Engineer: The target is a response regulator from Myxococcota, and the binder is a 92-residue minibinder.

Target sequence: MSDGEEGRREVWVVEDDRALLQGLLTLIRDRGHRARGFSDPRRALKEALARPPKVLITDYQMPGLDGVELAKTLREKLGPKVPRIFLVSGSRMRRVELTQFDQVLRKPFRFVDLLAMVERALEGPRRRRSGQRLRAVDRADREAFESRSKRRAASEE

Starting binder sequence: MRRRRTRAEREYEDIEQELFEIHIEMYKEFRREYGGRRFGGPIRAVKRILEEMGDEFVELVLENEELGDVEILLVLIFRLLLRLLREYFASQ

This is the structural model for those sequences.
């Protein structure tokens, strides 16, 4: 049962605020995704270096190791295996710090906004490509997007 | 996003968000007052009832070794409320 494919589809949440951590895990799981929580960013780092998830959500300010250093270390050590890293922050951040993250949400946030980011990342290439291909996608429009779409909905290939 | 949210989906999402925010507030308040305690006496009966909800309670205990009984209870209540919300909107 335990194979790397299952770990890769797991969503990790690194958050020292236990109320927020447990609430997010509960909601992510309620929406049908496998999720794992870490209240200690150092443990999250150690385990991600050994077996990275596909998506990692981190808070910014945490004792011991902040979200910027966590993301920076993961990018440096994992290279192309690095997860999609999303930041949730109640604090303002410098622009240089933001380069470590694929997206940032400010607290307070709506869960559905976080969920949309997660689901897009878990769908992988179709979403990247679609947006895919497709920015354009866009004027012509959503329907035209669908019709000229390469097999993106079905393109697992 | 091409997909539009229906009115029912927006309502579901708004209630879900409210439950999330209430859970966070209750979790913090109850943890401050009762955190780290284990259930005794009458509370044990409540815990047993929640165990009848199947593997959810066991999963929470195994995944959250650091949580006390109050925190686990609050998460189970949150799961129950989310399930009821889903069932209500599925019946509409």
């Amino acid at each position: 049962m335990s194979d790397g494919e299952e770990g890769r589809r797991e969503v990790w949440v690194v958050e020292d605020d236990r109320a927020l951590l447990q609430g997010l895990l509960t909601l992510i799981r309620d929406r049908g995704h496998r999720a794992r929580g870490f209240s200690d960013p150092r443990r999250a780092l150690k385990e991600a270096l050994a077996r990275p998830p596909k998506v990692l959500i981190t808070d910014y300010q945490m004792p011991g190791l902040d979200g910027v250093e966590l993301a920076k270390t993961l990018r440096e050590k994992l290279g192309p295996k690095v997860p999609r890293i999303f930041l949730v922050s109640g604090s303002r951040m410098r622009r240089v710090e933001l380069t470590q993250f694929d997206q940032v949400l400010r607290k307070p946030f709506r869960f559905v906004d976080l969920l949309a980011m997660v689901e897009r990342a878990l769908e992988g290439p179709r979403r990247r490509r679609s947006g895919q291909r497709l920015r354009a996608v866009d004027r012509a429009d959503r329907e035209a997007f669908e019709s000229r779409s390469k097999r993106r909905a079905a393109s697992e290939e | 996003m091409r997909r539009r949210r229906t009115r029912a989906e927006r309502e579901y999402e708004d209630i879900e968000q409210e439950l999330f925010e209430i859970h966070i507030e209750m979790y913090k308040e109850f943890r401050r007052e009762y955190g780290g305690r284990r259930f005794g006496g009458p509370i044990r009966a409540v815990k047993r009832i929640l165990e009848e909800m199947g593997d959810e309670f066991v999963e929470l205990v195994l995944e959250n070794e650091e949580l006390g009984d109050v925190e686990i209870l609050l998460v189970l209540i949150f799961r129950l409320l989310l399930r009821l919300l889903r069932e209500y909107f599925a019946s509409q």

Where do they meet?

Analyst: Mainly along the target helix running from Arg18 to Arg31, and the neighbouring stretch from Phe109 to Val112. The binder lays its first and fourth helices against this site. All structures and binding outcomes here are computed predictions, not measurements.

Engineer: What happens with leucine in place of the binder's Gln17 and asparagine in place of Phe20?

Analyst: Predicted affinity falls sharply. In the parent sequence, meaning the best design so far, Gln17 hydrogen-bonds to the backbone of target Phe109 and Phe111. Binder Phe20 rests against target Leu20, Gly23, Leu24, Leu27 and Phe111. Leucine's side chain cannot make those bonds, and asparagine is small and polar for such a greasy patch. Either could explain why no reliable pose emerges.

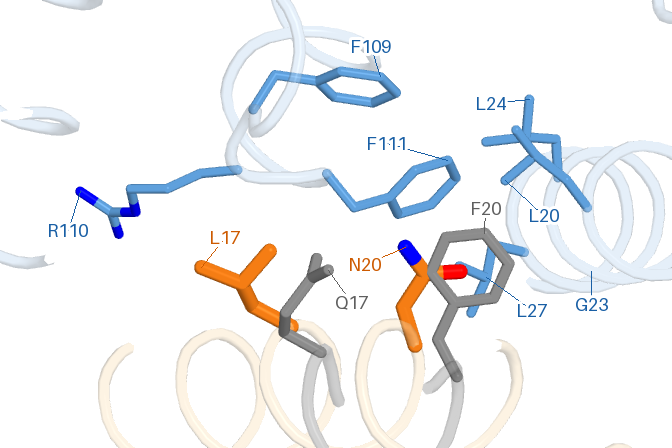
Leucine and asparagine in place of binder Gln17 and Phe20 near target Leu27 and Phe111, with old side chains gray, new ones orange and target residues blue. Throughout, dashed lines are the polar contacts of just the one model drawn; some don't hold up in repeat predictions, and the text doesn't count them.

Engineer: And glutamate in place of Gln17, with phenylalanine in place of Tyr27?

Analyst: That design comes out far behind in the prediction, with no dependable placement. Glutamate lacks glutamine's hydrogen-bond donor and brings a charge close to the target backbone. Binder Tyr27 lies against target Arg18, Ala19 and Gln22, and phenylalanine keeps its ring but drops the hydroxyl. The two effects cannot be separated.

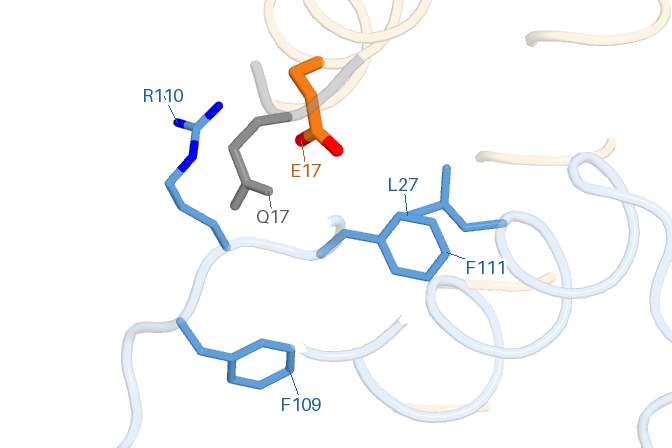
Glutamate in place of binder Gln17, beside target Phe109, Arg110 and Phe111.

Engineer: What about glutamine in place of Glu13?

Analyst: Predicted affinity falls. Both side chains sit against target Val112, so the direct contacts do not explain it. Target Arg31 and Arg110 are nearby, and removing a negative charge may weaken a longer-range attraction.

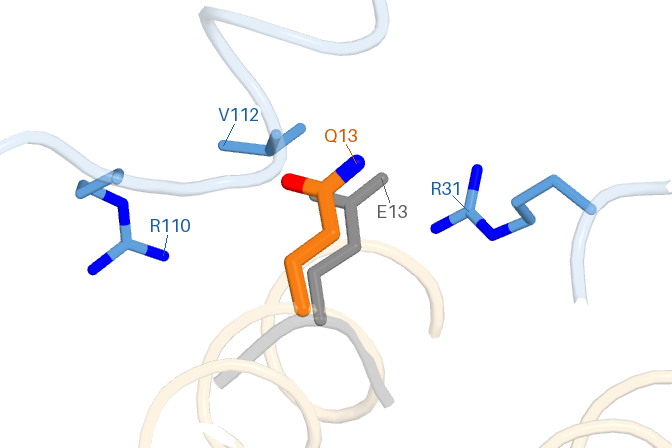
Glutamine in place of binder Glu13, with target Arg31, Arg110 and Val112.

Engineer: Phenylalanine in place of the binder's Arg31, plus glycine in place of Glu66?

Analyst: The prediction puts it far behind. Binder Arg31 leans on target Arg18 despite their like charges, and binder Glu66 grazes the same arginine. Phenylalanine would remove the repulsion, but glycine takes away an acid and may loosen its loop. Without a trustworthy pose, the cause stays open.

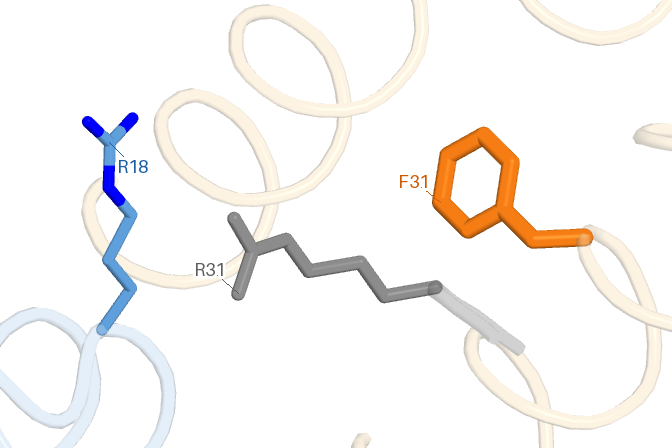
Phenylalanine in place of binder Arg31, next to target Arg18.

Engineer: How does proline in place of Glu65 fare?

Analyst: Predicted affinity falls steeply, and the binder's position becomes uncertain. Glu65 is a loop residue with no lasting target contact, so no lost interaction accounts for this. Proline restricts the backbone and may force the loop into an unsuitable shape.

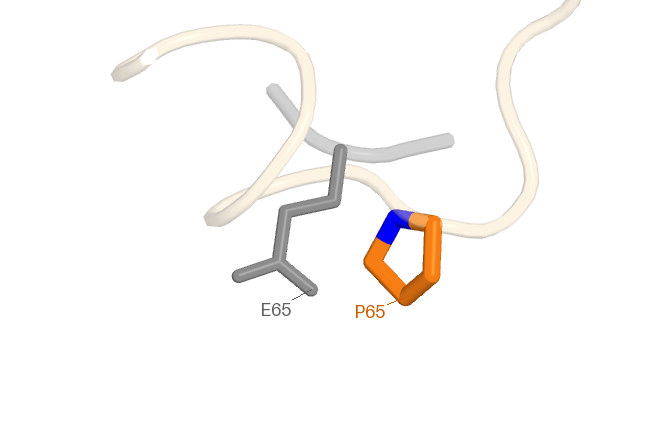
Proline in place of binder Glu65, with no target residue near enough to show.

Engineer: And threonine in place of Phe78?

Analyst: It lands far behind in the prediction. From the binder's fourth helix, Phe78 covers target Gly23, Thr26 and Leu27. Glycine has no side chain, leaving room for a broad ring to lie close to the helix. Threonine is probably too short to fill that space, and no convincing complex is found.

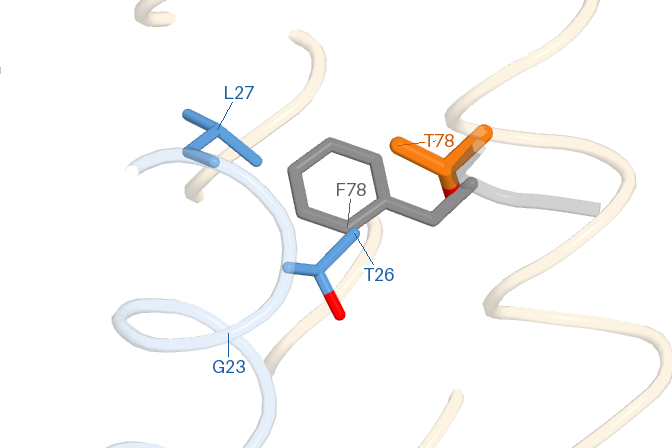
Threonine in place of binder Phe78, facing target Gly23, Thr26 and Leu27.

Engineer: What of histidine in place of Phe20, with valine in place of Lys28?

Analyst: Predicted affinity falls a long way, leaving no reliable pose. Histidine offers the target's leucine-rich patch a smaller, more polar ring. Binder Lys28 forms a salt bridge with target Asp17 and touches Ala19, and valine cannot keep that bridge. Either loss may matter.

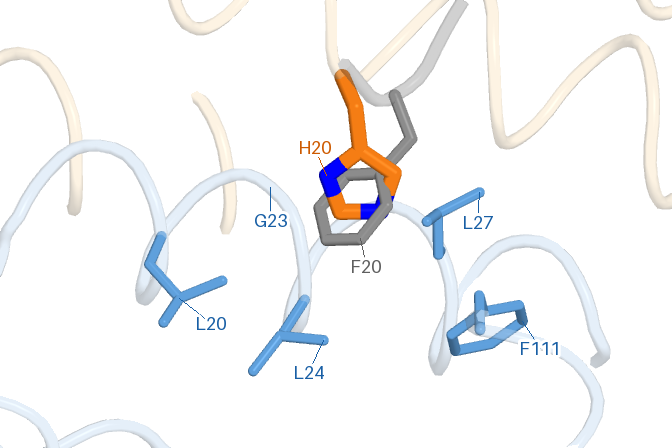
Histidine in place of binder Phe20, among target Leu20, Gly23, Leu24, Leu27 and Phe111.

Engineer: Tryptophan in place of Asp14, together with histidine in place of Asn64?

Analyst: This pair comes out far behind in the prediction and cannot be placed with confidence. Binder Asp14 makes a salt bridge with target Arg110, and binder Asn64 hydrogen-bonds to target Gln22. Tryptophan removes the charge, while histidine may alter the hydrogen-bond geometry. This design alone cannot divide the blame.

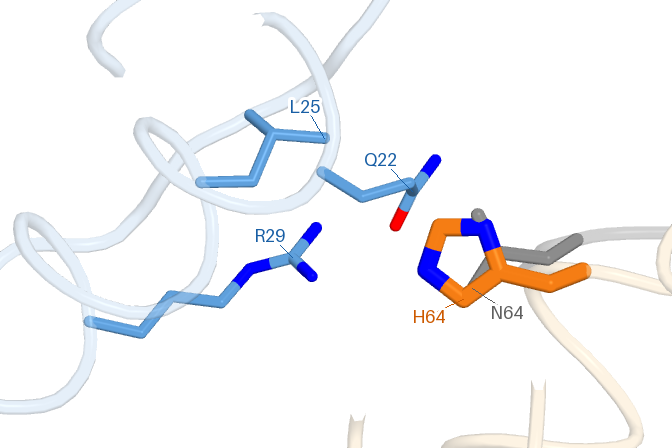
Histidine in place of binder Asn64, near target Gln22, Leu25 and Arg29.

Engineer: How about glutamate in place of Asp14 and tyrosine in place of Gln17?

Analyst: There is a large fall in predicted affinity, and the pose is unresolved. Glutamate keeps the charge facing target Arg110 but lengthens the side chain. Tyrosine puts a bulky ring where a slim amide meets the target backbone. Crowding there is plausible, though the longer acid could also contribute.

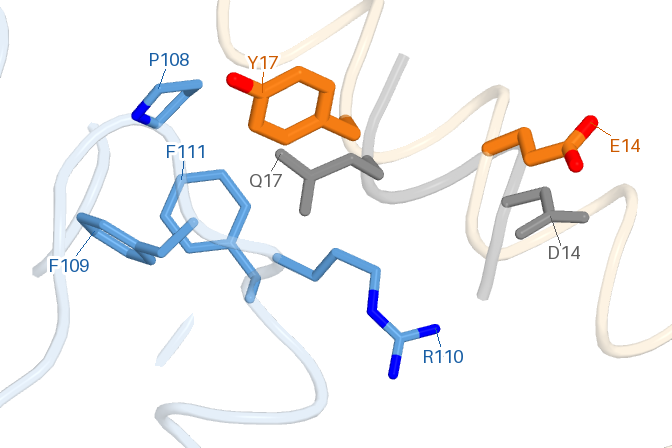
Glutamate and tyrosine in place of binder Asp14 and Gln17, beside target Pro108 through Phe111.

Engineer: What does alanine in place of Pro42 do?

Analyst: Predicted affinity rises sharply, and this becomes the parent sequence. Neither residue makes steady contact with the target from this spot in the second helix. Elsewhere, binder Phe57 settles against target Arg29, while binder Glu63 loses its salt bridge to that arginine and binder Asn64 loses its hydrogen bond to target Gln22. Alanine suits a helix better than proline, so the gain may come indirectly, through the binder's fold.

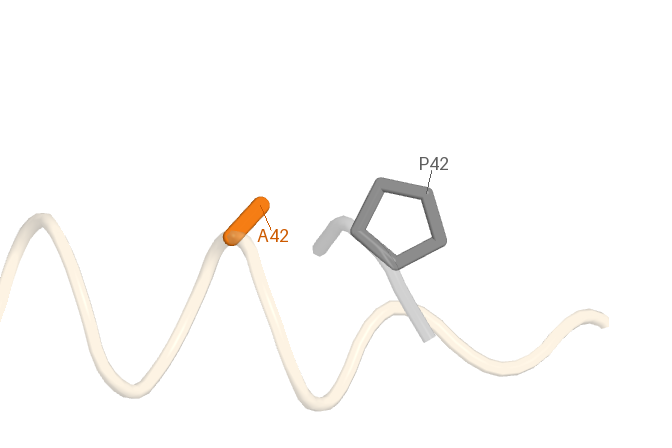
Alanine in place of binder Pro42, with no target residue near enough to show.

Engineer: With Ala42 carried forward, what about aspartate in place of Glu66?

Analyst: Predicted affinity is about level, so the change is not kept. Glu66 only brushes target Arg18, whereas Asp66 makes a backbone hydrogen bond with it. The charge is the same, and the added bond apparently brings little.

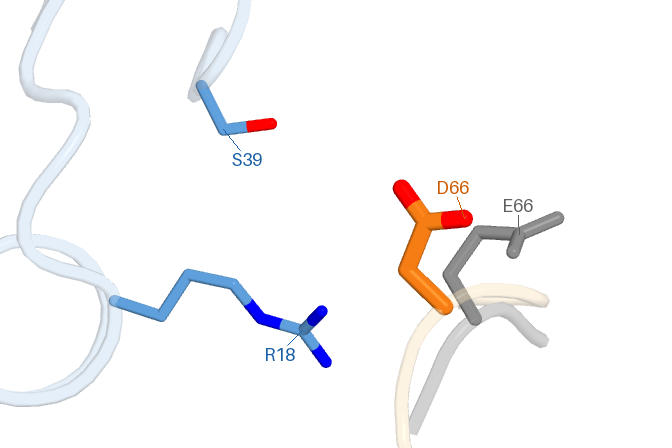
Aspartate in place of binder Glu66, near target Arg18 and Ser39.

Engineer: And tyrosine in place of both Gln17 and Lys28?

Analyst: The design ends up far behind in the prediction, with no credible placement. It gives up both the amide that bonds to the target backbone and the positive charge paired with target Asp17. Tyrosine probably reproduces neither interaction, though their shares are unknown.

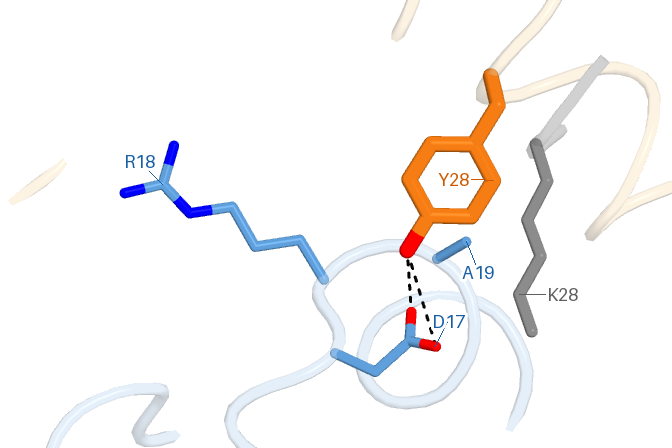
Tyrosine in place of binder Lys28, beside target Asp17, Arg18 and Ala19.

Engineer: What about phenylalanine in place of both Tyr12 and His23?

Analyst: It comes out ahead in the prediction, and both changes join Ala42 in the parent sequence. Binder His23 hardly reaches target Gly23, but Phe23 lies against both Gln22 and Gly23. Binder Tyr12 skims target Asp30 and Arg31, and Phe12 skims only the arginine. Closer nonpolar packing at position 23 is a plausible reason, but neither change appears alone.

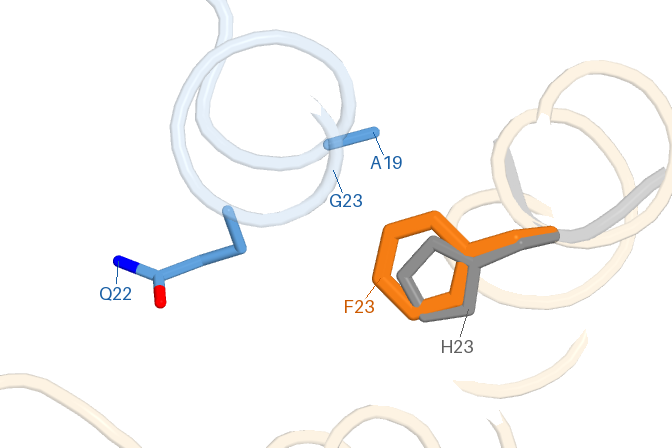
Phenylalanine in place of binder His23, with target Ala19, Gln22 and Gly23.

Engineer: On this parent sequence, how does aspartate in place of Glu66 do?

Analyst: The prediction is essentially a tie, and glutamate stays. Here Glu66 has a backbone hydrogen bond with target Arg18 and a hydrogen bond to target Ser39. With the shorter aspartate, the pose shifts and only a glancing contact with Arg18 remains. Since neither gaining nor losing such bonds moves the outcome much, they seem to contribute little.

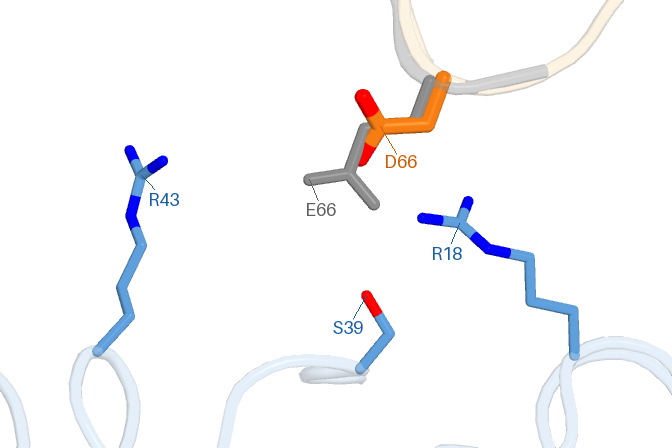
Aspartate in place of binder Glu66, near target Arg18, Ser39 and Arg43.

Engineer: Tryptophan in place of Glu16, along with lysine in place of Asn64?

Analyst: Predicted affinity falls heavily, and no dependable pose remains. Binder Glu16 lies against target Leu27 and Phe111 and pairs with target Arg31, although the like-charged Asp30 is close. Tryptophan loses that salt bridge and may be too bulky. Binder Asn64 now only grazes target Gln22, but lysine adds positive charge near an arginine-bearing helix. Either could be responsible.

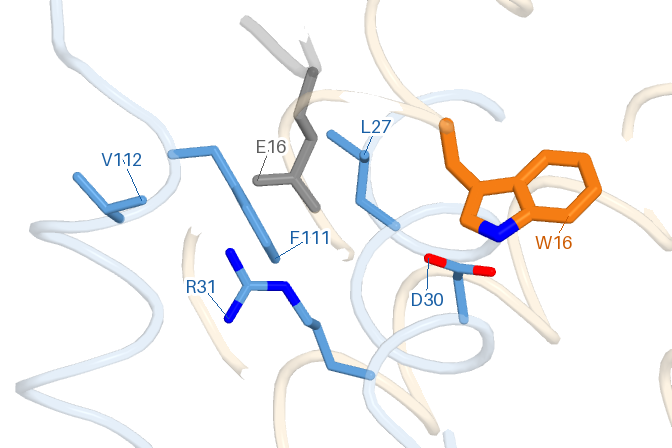
Tryptophan in place of binder Glu16, with target Leu27, Asp30, Arg31 and Phe111.

Engineer: And tryptophan in place of Asp14 by itself?

Analyst: It comes out far behind in the prediction. The salt bridge with target Arg110 disappears, the pose moves, and tryptophan finds no lasting contact in exchange. That suggests the charge pair matters, and that this change could have sufficed to set back the earlier design containing it.

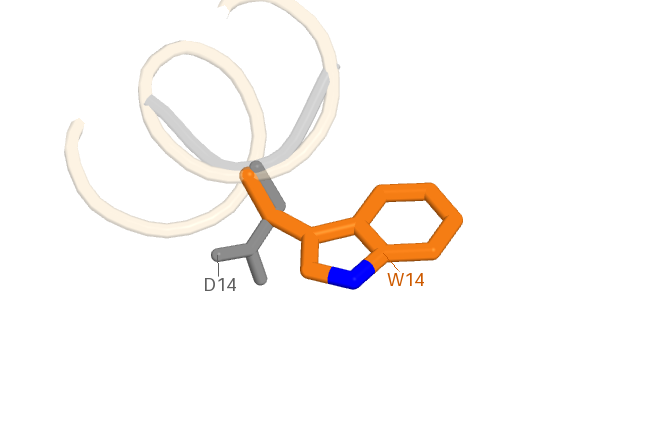
Tryptophan in place of binder Asp14, with no target residue near enough to show.

Engineer: What happens with isoleucine in place of Phe20?

Analyst: Predicted affinity falls sharply, and the binder has no clear placement. Isoleucine is hydrophobic, but its branched shape probably cannot span the target patch from Leu20 to Phe111 as a flat ring does. The asparagine and histidine designs fit a need for a large nonpolar ring too, though each carries another change.

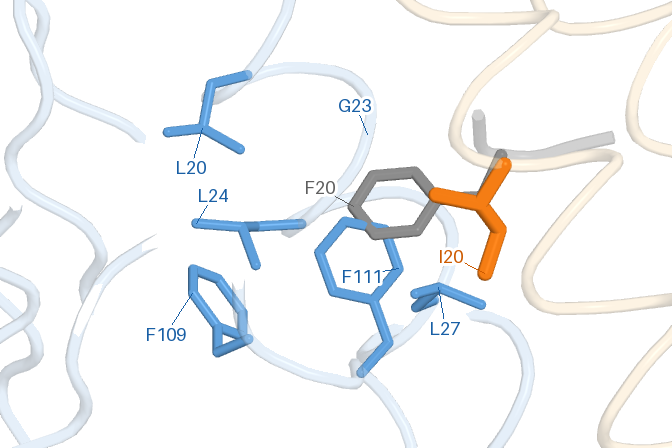
Isoleucine in place of binder Phe20, among target Leu20, Gly23, Leu24, Leu27 and Phe111.

Engineer: Which design is best overall?

Analyst: The one with alanine in place of Pro42 and phenylalanine in place of both Tyr12 and His23. It comes out far ahead of the start in the prediction, with a confidently modelled interface.

Its sequence: MRRRRTRAEREFEDIEQELFEIFIEMYKEFRREYGGRRFGGAIRAVKRILEEMGDEFVELVLENEELGDVEILLVLIFRLLLRLLREYFASQ

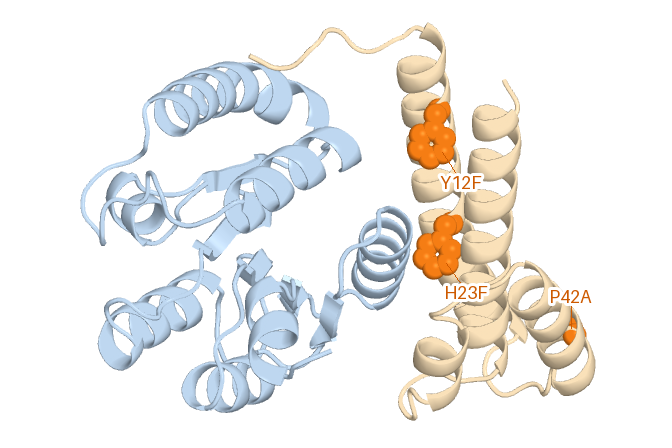
The whole final complex, with the target pale blue, the binder pale orange and the changed side chains Phe12, Phe23 and Ala42 as orange spheres.

Engineer: So what does this target want from a binder?

Analyst: The predictions favor broad nonpolar rings around target Gly23 and Leu27. Binder Phe20 and Phe78 have the clearest support, since a smaller replacement for either is enough to lower predicted affinity sharply. Phe23 extends that packing, though its benefit is seen only alongside Phe12.

Around this centre, they favor acids at binder positions 13 and 14, especially Asp14 opposite target Arg110. They also favor keeping binder Gln17 as an amide against the target backbone, Glu16 opposite target Arg31 and Lys28 opposite target Asp17, although that evidence comes from paired changes. Binder position 66 accepts either acid.

Away from the interface, the predictions favor alanine over proline at position 42 and glutamate over proline at 65. They argue against prolines at those spots, against shrinking the central rings, and against trading well-matched polar side chains for bulky aromatics.